Comparing antibody variants against a bacterial Aha1-like protein

The target, a bacterial Activator of Hsp90 ATPase homologue 1/2-like C-terminal domain-containing protein: MPSHALRHVVNITGDAAKVHGALTTLEGLKGWTMAEVSGKGGVGSQWTLKYPSGPTFVWEVTAQDDHKVAWKCASGPGDSAGTTVTFDLGKTPHGRVQIAFSHAGWPHQQGNFDKCNALWGMMLHHLRSYVEKGKVAPAYS

The starting antibody Fv: VH: QVQLVQSGAEVKKPGASVKVSCKAFGYNILFTYIHWVRQAPGQGLEWVGWIFIAFGYTNYAQKFQGRVTMTRDTSISTAYMELSRLRSDDTAVYYCAREEFGYNYFNIWGQGTMVTVSS VL: DIQMTQSPSSVSASVGDRVTIACRASESVYSKLNWYQQRPGKAPQLLIYAASNLHSGVPSRFSGSGSGTDFTLTINSLQPEDFATYYCQQFFSTYLTFGGGTKLEIK

Folding the sequences together gives this model.
């Protein structure tokens, strides 16, 4: 069966180390994901993201180096379990940090794929705001 | 416990607009879809569309494109559906219903709002 | 839009009977189909999600089966509270659609 991916590119003005930290640390993930976050970080570990009135995702960290952060969904709603998320970090010609984002392994492109495509666009906007402005996305209260 | 409470019944003339509210109690609805489903008297259920509360994204059934607008006010945990250029066949009970992000079913429903369109 | 066709449109039955209700999609929806129950004057309630999974609190006399285009809701040993209208609903498409409903009446 074919597998499908959704993709986004976001450019962030700021320190590459801060972008990487936003993707790889507890404090970073709490800053932009809008979830209650738990976990230790590092390859082989799991991040648990619990959303208010919503689902809990468990993401296994499968790669984490200076240019790539990758997660596999160990648990989540609908078709999300078994899917993979990748953040490939690079630079634009003008020195901004570029993230090439993908969420792959979807069984089809309808319904939840479309919903997640739109939601990831917004979540990556929160990531940019967190890094550029120090803005913490609203958490569950 | 989670509850959806809708605004009261409305009587409208053809050509007017109606705006129905759907307020959540007992929990915030930030990471949920609020769907709107209508039912004409003696008829079946018809999906109108959804709004994702956190970001205000919407998706409308093709039949309602250009006539329906769904909005929300996150500060008061309320979703709205506005239907314009009303005609008599828009007479129905309008329900809001909650879908938790990614689960794809409507597990909590409002009590319904009767909208009557008559001359 | 994916058309959902339910049959029969109504059925009369007695307490204790076994009833089956069919739902056919105009194209494959895989297993992405829900069943709802609506009692007179009430909002619908979820019974079955994703073709065959009972929602929390739903009695085991209800079951769902099927995939692709053909789906069945079965009620074993009807109880007085089961006299209601039943709707199937696909969630495969970006645009959700319901079947026309099946009214279950007491004989």
């Amino acid at each position: 069966m074919p597998s499908h991916a959704l993709r986004h590119v976001v450019n962030i003005t700021g320190d590459a180390a801060k972008v990487h930290g936003a993707l790889t640390t507890l404090e970073g993930l709490k800053g932009w994901t809008m979830a209650e976050v738990s976990g230790k970080g590092g390859v082989g570990s799991q991040w648990t993201l619990k959303y208010p009135s919503g689902p809990t995702f468990v993401w296994e960290v499968t790669a984490q180096d200076d240019h790539k952060v990758a997660w596999k969904c160990a648990s989540g709603p609908g078709d999300s379990a078994g899917t993979t998320v990748t953040f490939d970090l690079g630079k634009t010609p003008h020195g901004r940090v570029q993230i090439a984002f993908s969420h792959a392994g979807w069984p089809h492109q309808q319904g939840n794929f479309d919903k997640c495509n739109a939601l990831w666009g917004m979540m990556l906007h929160h990531l940019r705001s967190y890094v550029e402005k120090g803005k913490v996305a609203p958490a569950y209260s | 416990q989670v509850q959806l409470v809708q605004s009261g019944a409305e009587v409208k003339k053809p050509g007017a607009s109606v705006k129905v509210s759907c307020k959540a109690f007992g929990y915030n609805i930030l990471f949920t879809y609020i769907h709107w489903v209508r039912q004409a008297p003696g008829q079946g259920l018809e999906w109108v569309g959804w709004i994702f509360i956190a970001f205000g994204y919407t998706n409308y059934a093709q039949k309602f494109q250009g006539r329906v607008t769904m909005t929300r006010d996150t500060s008061i945990s309320t979703a709205y559906m506005e239907l314009s250029r009303l005609r008599s066949d828009d007479t129905a009970v309008y329900y809001c219903a909650r879908e938790e992000f990614g689960y794809n079913y409507f597990n909590i429903w409002g009590q319904g709002t009767m909208v009557t369109v008559s001359s | 839009d994916i058309q959902m066709t339910q049959s029969p449109s109504s059925v009369s039955a007695s307490v204790g009977d076994r009833v089956t209700i069919a739902c056919r999609a105009s194209e494959s929806v895989y297993s992405k189909l829900n069943w709802y129950q609506q009692r007179p004057g009430k909002a619908p309630q979820l019974l079955i999600y994703a073709a065959s999974n009972l929602h929390s609190g739903v009695p085991s006399r209800f079951s769902g089966s099927g995939s692709g285009t053909d789906f069945t809701l079965t009620i074993n040993s009807l109880q007085p509270e089961d006299f209601a209208t039943y709707y199937c609903q696909q969630f495969f498409s970006t645009y959700l659609t319901f079947g026309g409903g099946t009214k279950l009446e007491i004989k």

The site combines a helical stretch of the target, from N112 to M123, with strand and loop residues from Y51 to F57. Loops carrying M34, P77 to D79 and H108 to G111 also contribute. Numbering runs sequentially along each chain, and antibody residues are marked heavy-chain or light-chain.

All structures and binding effects here come from computation, not measurement. Each trial mutates the working design, the best variant so far, and is compared with it.

What does heavy-chain Y33L do in CDR-H1? Prediction: it is strongly beneficial, and becomes part of the working design. Tyrosine and leucine both lie against target K115, so the smaller side chain may simply fit better beside the lysine's hydrocarbon stem. Elsewhere, heavy-chain E100 reaches target S53, while heavy-chain F101 leaves target F57 and heavy-chain G102 loses a backbone hydrogen bond to target G78.

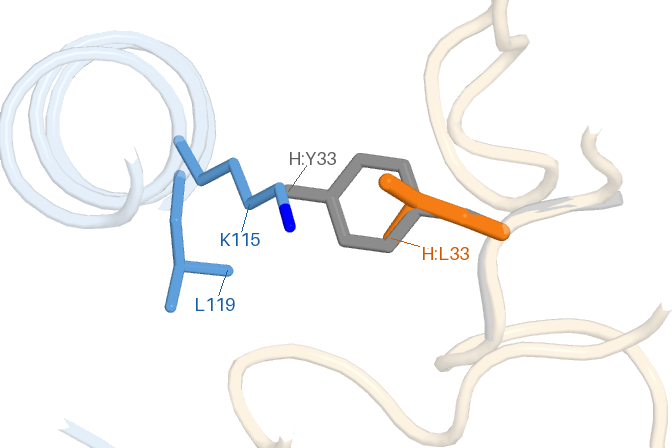
Heavy-chain Y33L, with the old side chain in gray, the new one in orange, and target K115 and L119 in blue. Dashes in these pictures mark polar contacts in a single prediction; some don't hold up in repeat predictions, and the text doesn't count them.

How does heavy-chain Y103W fare in CDR-H3? Prediction: it is expected to hurt badly. Tyrosine rests against target P55 and P77, whereas tryptophan keeps only P77, and contacts with target M34, S53 and D114 disappear elsewhere. Aromatic rings pair well with prolines, but the larger ring may be unable to meet both here.

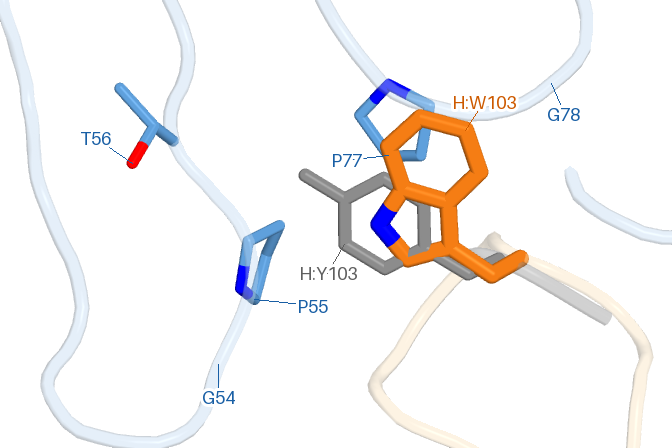
Heavy-chain Y103W near target P55, P77 and G78.

What about heavy-chain F55P, in CDR-H2? Prediction: the mutation is neutral, and is not kept. Phenylalanine spans target M34, L119, M122 and M123, while proline meets A118 and M122. Heavy-chain F31 and A54 also come into contact with target M122, perhaps compensating for the missing ring.

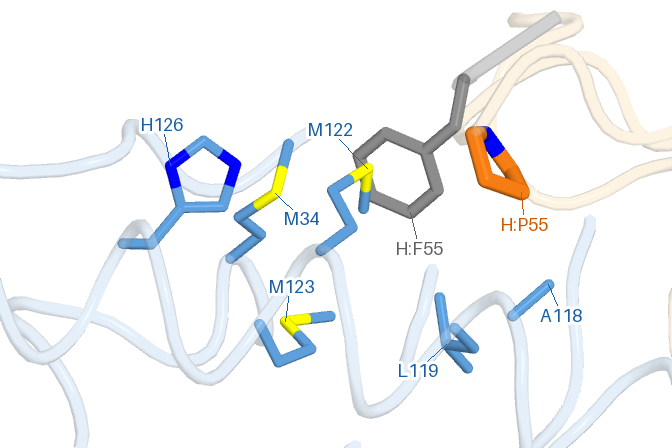
Heavy-chain F55P with target M34, A118, L119, M122 and M123.

What follows from heavy-chain G102A+Y103L in CDR-H3? Prediction: the pair is strongly deleterious. Alanine preserves glycine's backbone hydrogen bond to target N112 and adds contact with target P77, but leucine only grazes the prolines that tyrosine covered. Losing the flat ring is a plausible cause, although this trial cannot separate the mutations.

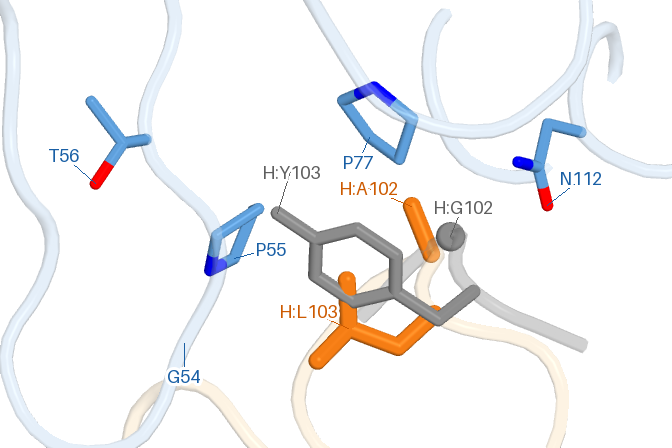
Heavy-chain G102A+Y103L with target P55, P77 and N112.

How does heavy-chain E99Q + light-chain T94H, pairing CDR-H3 with CDR-L3, compare? Prediction: it should hurt a great deal. In the working design, the glutamate forms a salt bridge with target K115, and the threonine hydrogen-bonds to target Q110 and D114. The variant cannot be placed reliably on the target, so its contacts are unknown. Removing the charge that complements the lysine may be costly, but the histidine could also be responsible.

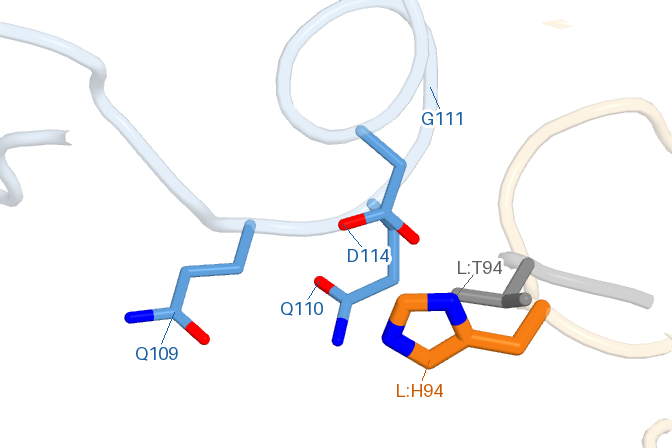
Light-chain T94H near target Q110, G111 and D114.

What happens with heavy-chain L33I+F52D, in CDR-H1 and CDR-H2? Prediction: the effect is large and deleterious. Leucine's contact with target K115 and phenylalanine's with target L119 give way to glancing contacts with K115. The antibody shifts, bringing heavy-chain N28 to target P52 and S53 and taking heavy-chain F31 off target M34 and M123. Aspartate is a poor partner for a hydrophobic patch, though isoleucine's different branching may share the blame.

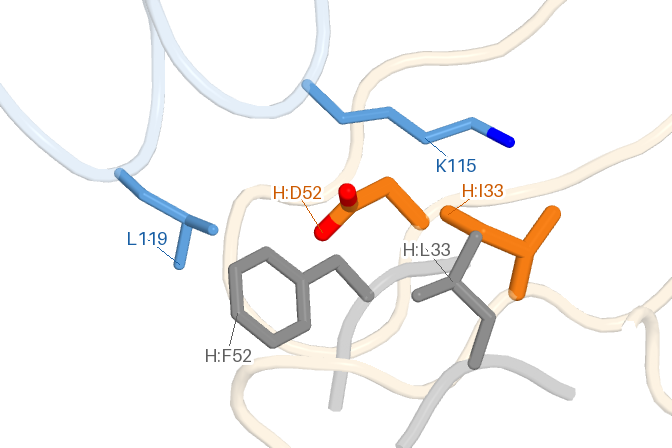
Heavy-chain L33I+F52D beside target K115 and L119.

Does heavy-chain T32I, in CDR-H1, make a difference? Prediction: it is expected to hurt severely. Either residue only brushes target S53, so the direct contacts do not explain the result. The effect may be indirect, through loop shape, since heavy-chain F31, F55 and E100 lose their respective contacts with target M123, M34 and S53.

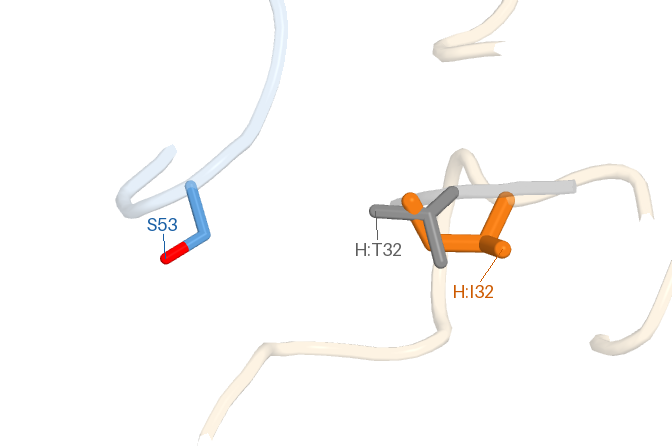
Heavy-chain T32I next to target S53.

What is the effect of light-chain F92M in CDR-L3? Prediction: it is neutral, and the working design keeps phenylalanine. The ring lies against target H108 and Q110, while methionine retains only H108. A flexible hydrophobic side chain appears to be an adequate substitute beside this loop.

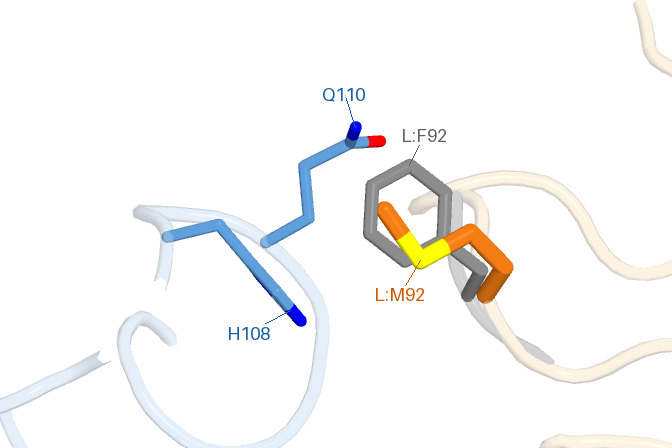
Light-chain F92M with target H108 and Q110.

How does the design respond to heavy-chain E100Q in CDR-H3? Prediction: there is no real change, so glutamate stays. Glutamine maintains contact with target S53 and adds a hydrogen bond to its backbone, while heavy-chain N28 reaches target P52. The negative charge seems dispensable at this position, and the added contacts bring no clear advantage.

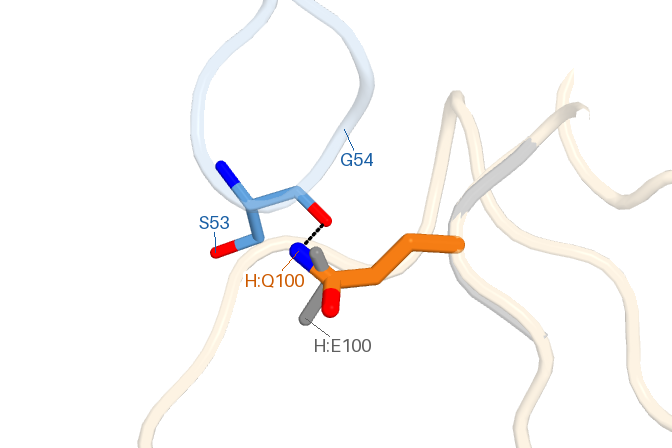
Heavy-chain E100Q beside target S53 and G54.

What does heavy-chain G102N do in the same loop? Prediction: it is deleterious. Glycine offers just a backbone hydrogen bond to target N112, whereas asparagine touches target P77 and hydrogen-bonds with G78, N112 and K115. However, heavy-chain N104 loses its own hydrogen bond to target K115. Displacing that partner, or straining a loop suited to glycine, may outweigh the gains.

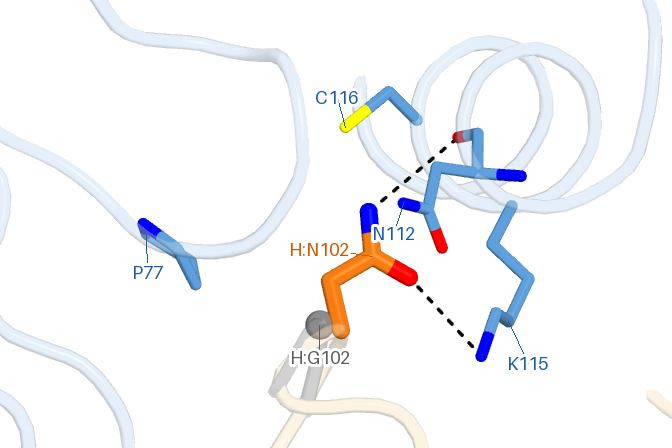
Heavy-chain G102N among target P77, N112, K115 and C116.

How does heavy-chain F55S fare in CDR-H2? Prediction: it is expected to help, and joins the working design. Of phenylalanine's hydrophobic partners, serine keeps only target M122, which heavy-chain F31 and A54 now also reach. Light-chain T94 loses its hydrogen bond to target D114. Proline produces similar changes without a benefit, so these contacts alone do not explain the gain. Serine's polarity or freer backbone may suit the loop better.

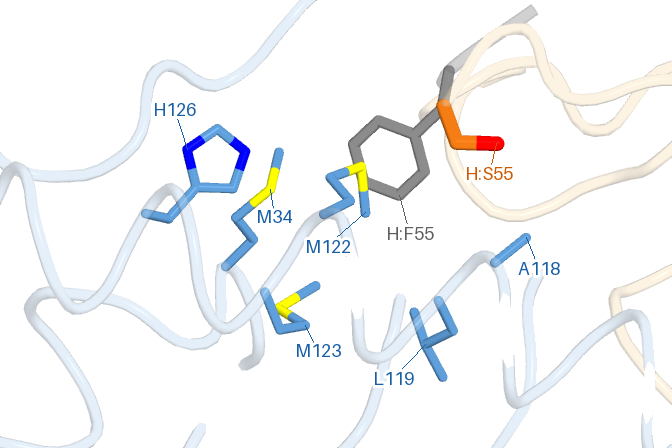
Heavy-chain F55S with target M34, L119, M122 and M123.

What about heavy-chain F52W + light-chain F92Y, in CDR-H2 and CDR-L3? Prediction: together they are strongly deleterious. Tryptophan extends phenylalanine's contact with target L119 to A118 and M122, and tyrosine preserves the contacts with target H108 and Q110. Meanwhile, heavy-chain F31 loses target M123 and heavy-chain F101 loses target C116. The bulkier tryptophan may crowd its neighbours, although neither mutation is tested alone.

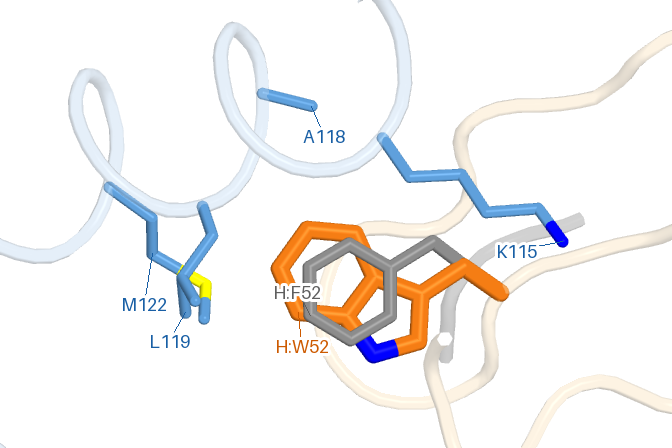
Heavy-chain F52W with target K115, A118, L119 and M122.

What happens with heavy-chain E99W in CDR-H3? Prediction: it should hurt badly. The salt bridge to target K115 can no longer form, and the variant has no dependable modelled position on the target. Tryptophan adds bulk as well as removing charge, but this result and the earlier glutamine variant both fit a need for an acidic partner for the lysine.

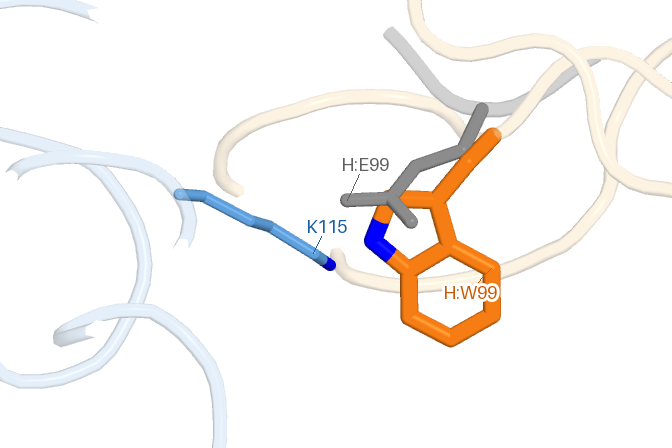
Heavy-chain E99W near target K115, with the variant laid onto the earlier design's pose.

How does heavy-chain E100I + light-chain T94N, in CDR-H3 and CDR-L3, compare? Prediction: the pair is beneficial, and both mutations are carried forward. Isoleucine sits against target G54, where glutamate met S53. Asparagine keeps threonine's backbone hydrogen bond to target Q110, and exchanges a side-chain bond to that residue for one to the backbone of target G111. Heavy-chain F52 also gains target M122, and heavy-chain F101 regains target F57. Either mutation, or both, could account for the improvement.

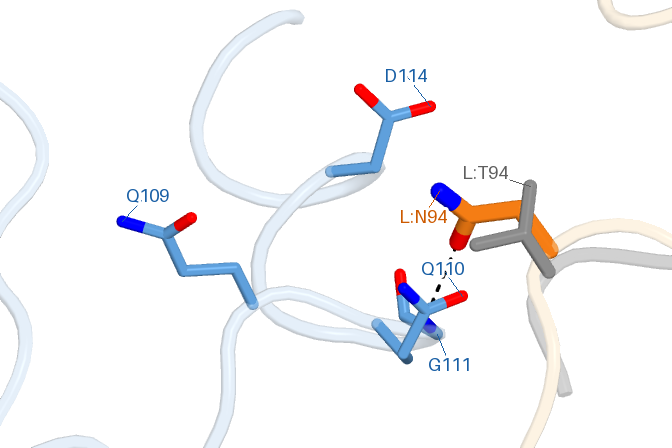
Light-chain T94N near target Q110, G111 and D114.

What follows from heavy-chain F101E + light-chain S93H in those same loops? Prediction: the combination is highly deleterious. Phenylalanine nestles among target P55, F57, K115, C116 and L119, while glutamate retains only P55. Serine and histidine alike hardly reach target Q110. Putting a charge in a largely hydrophobic pocket is thus the likelier cause, though not an isolated one, and new hydrogen bonds to target G78, Q110 and D114 do not make up the loss.

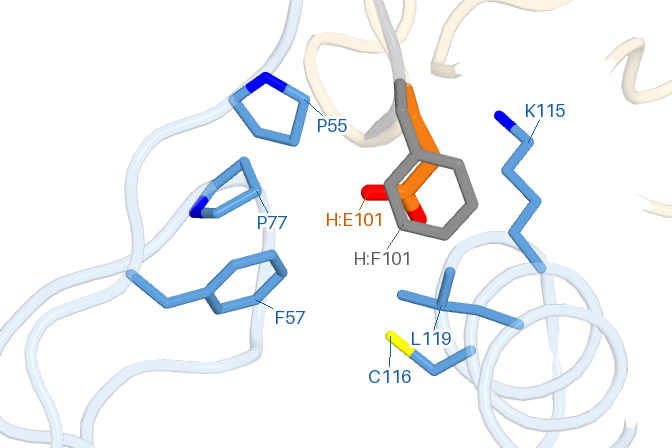
Heavy-chain F101E among target P55, F57, K115, C116 and L119.

Does heavy-chain I100V, in CDR-H3, make a difference? Prediction: it is neutral, so isoleucine remains. Valine keeps the contact with target G54 and also meets P55. The two branched hydrophobic side chains appear interchangeable along this strand.

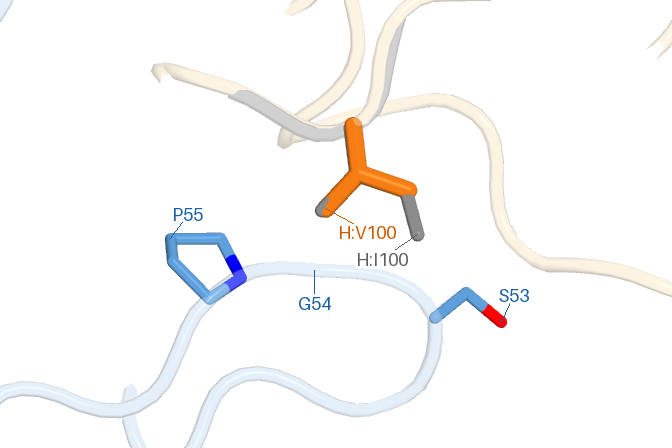
Heavy-chain I100V beside target S53, G54 and P55.

What is the effect of heavy-chain Y57T in CDR-H2? Prediction: it is expected neither to help nor to hurt, and is not kept. Threonine touches target A118 just as tyrosine does, and light-chain N94 gains a hydrogen bond to target D114. Covering the small alanine apparently does not require a ring.

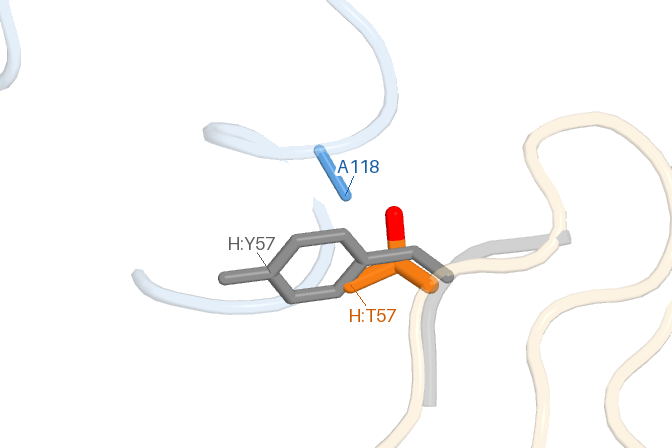
Heavy-chain Y57T next to target A118.

The best design overall carries heavy-chain Y33L+F55S+E100I and light-chain T94N. It is predicted to be far better than the start, and its interface is modelled with confidence.

Its sequence: VH: QVQLVQSGAEVKKPGASVKVSCKAFGYNILFTLIHWVRQAPGQGLEWVGWIFIASGYTNYAQKFQGRVTMTRDTSISTAYMELSRLRSDDTAVYYCAREIFGYNYFNIWGQGTMVTVSS VL: DIQMTQSPSSVSASVGDRVTIACRASESVYSKLNWYQQRPGKAPQLLIYAASNLHSGVPSRFSGSGSGTDFTLTINSLQPEDFATYYCQQFFSNYLTFGGGTKLEIK

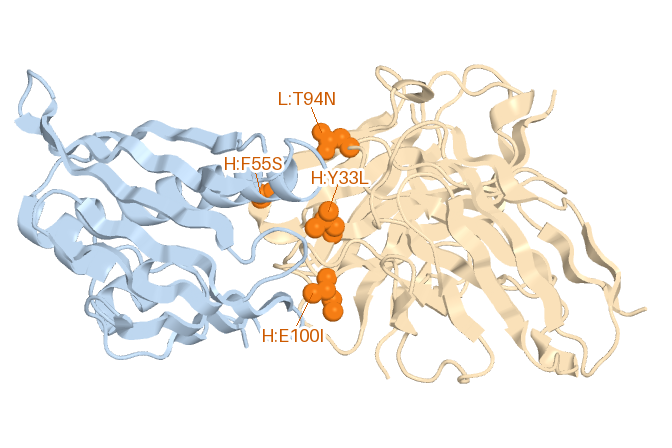
The whole final complex, with the target in pale blue, the antibody in pale orange and the side chains that differ from the start as orange spheres.

The predictions favor a binder built around target K115, with an acid at heavy-chain 99 to pair with its charge, leucine at heavy-chain 33 alongside it, and a hydrogen bond from heavy-chain N104. They also favor aromatic rings of moderate size: tyrosine at heavy-chain 103 across target P55 and P77 and, on the evidence of paired mutations, phenylalanine at heavy-chain 52 and 101 around target L119. Heavy-chain F31 and W50 add hydrophobic contact, and light-chain K32 forms a salt bridge with target D79, though none of these is varied.

Around that core, the predictions prefer serine at heavy-chain 55, and isoleucine or valine at heavy-chain 100 together with asparagine at light-chain 94. Heavy-chain 57 tolerates threonine, and light-chain 92 tolerates methionine. The changes they disfavor are removing the acid that faces target K115, enlarging the core rings or replacing them with charged residues, and substituting larger side chains for heavy-chain T32 or G102, even when the model shows new contacts.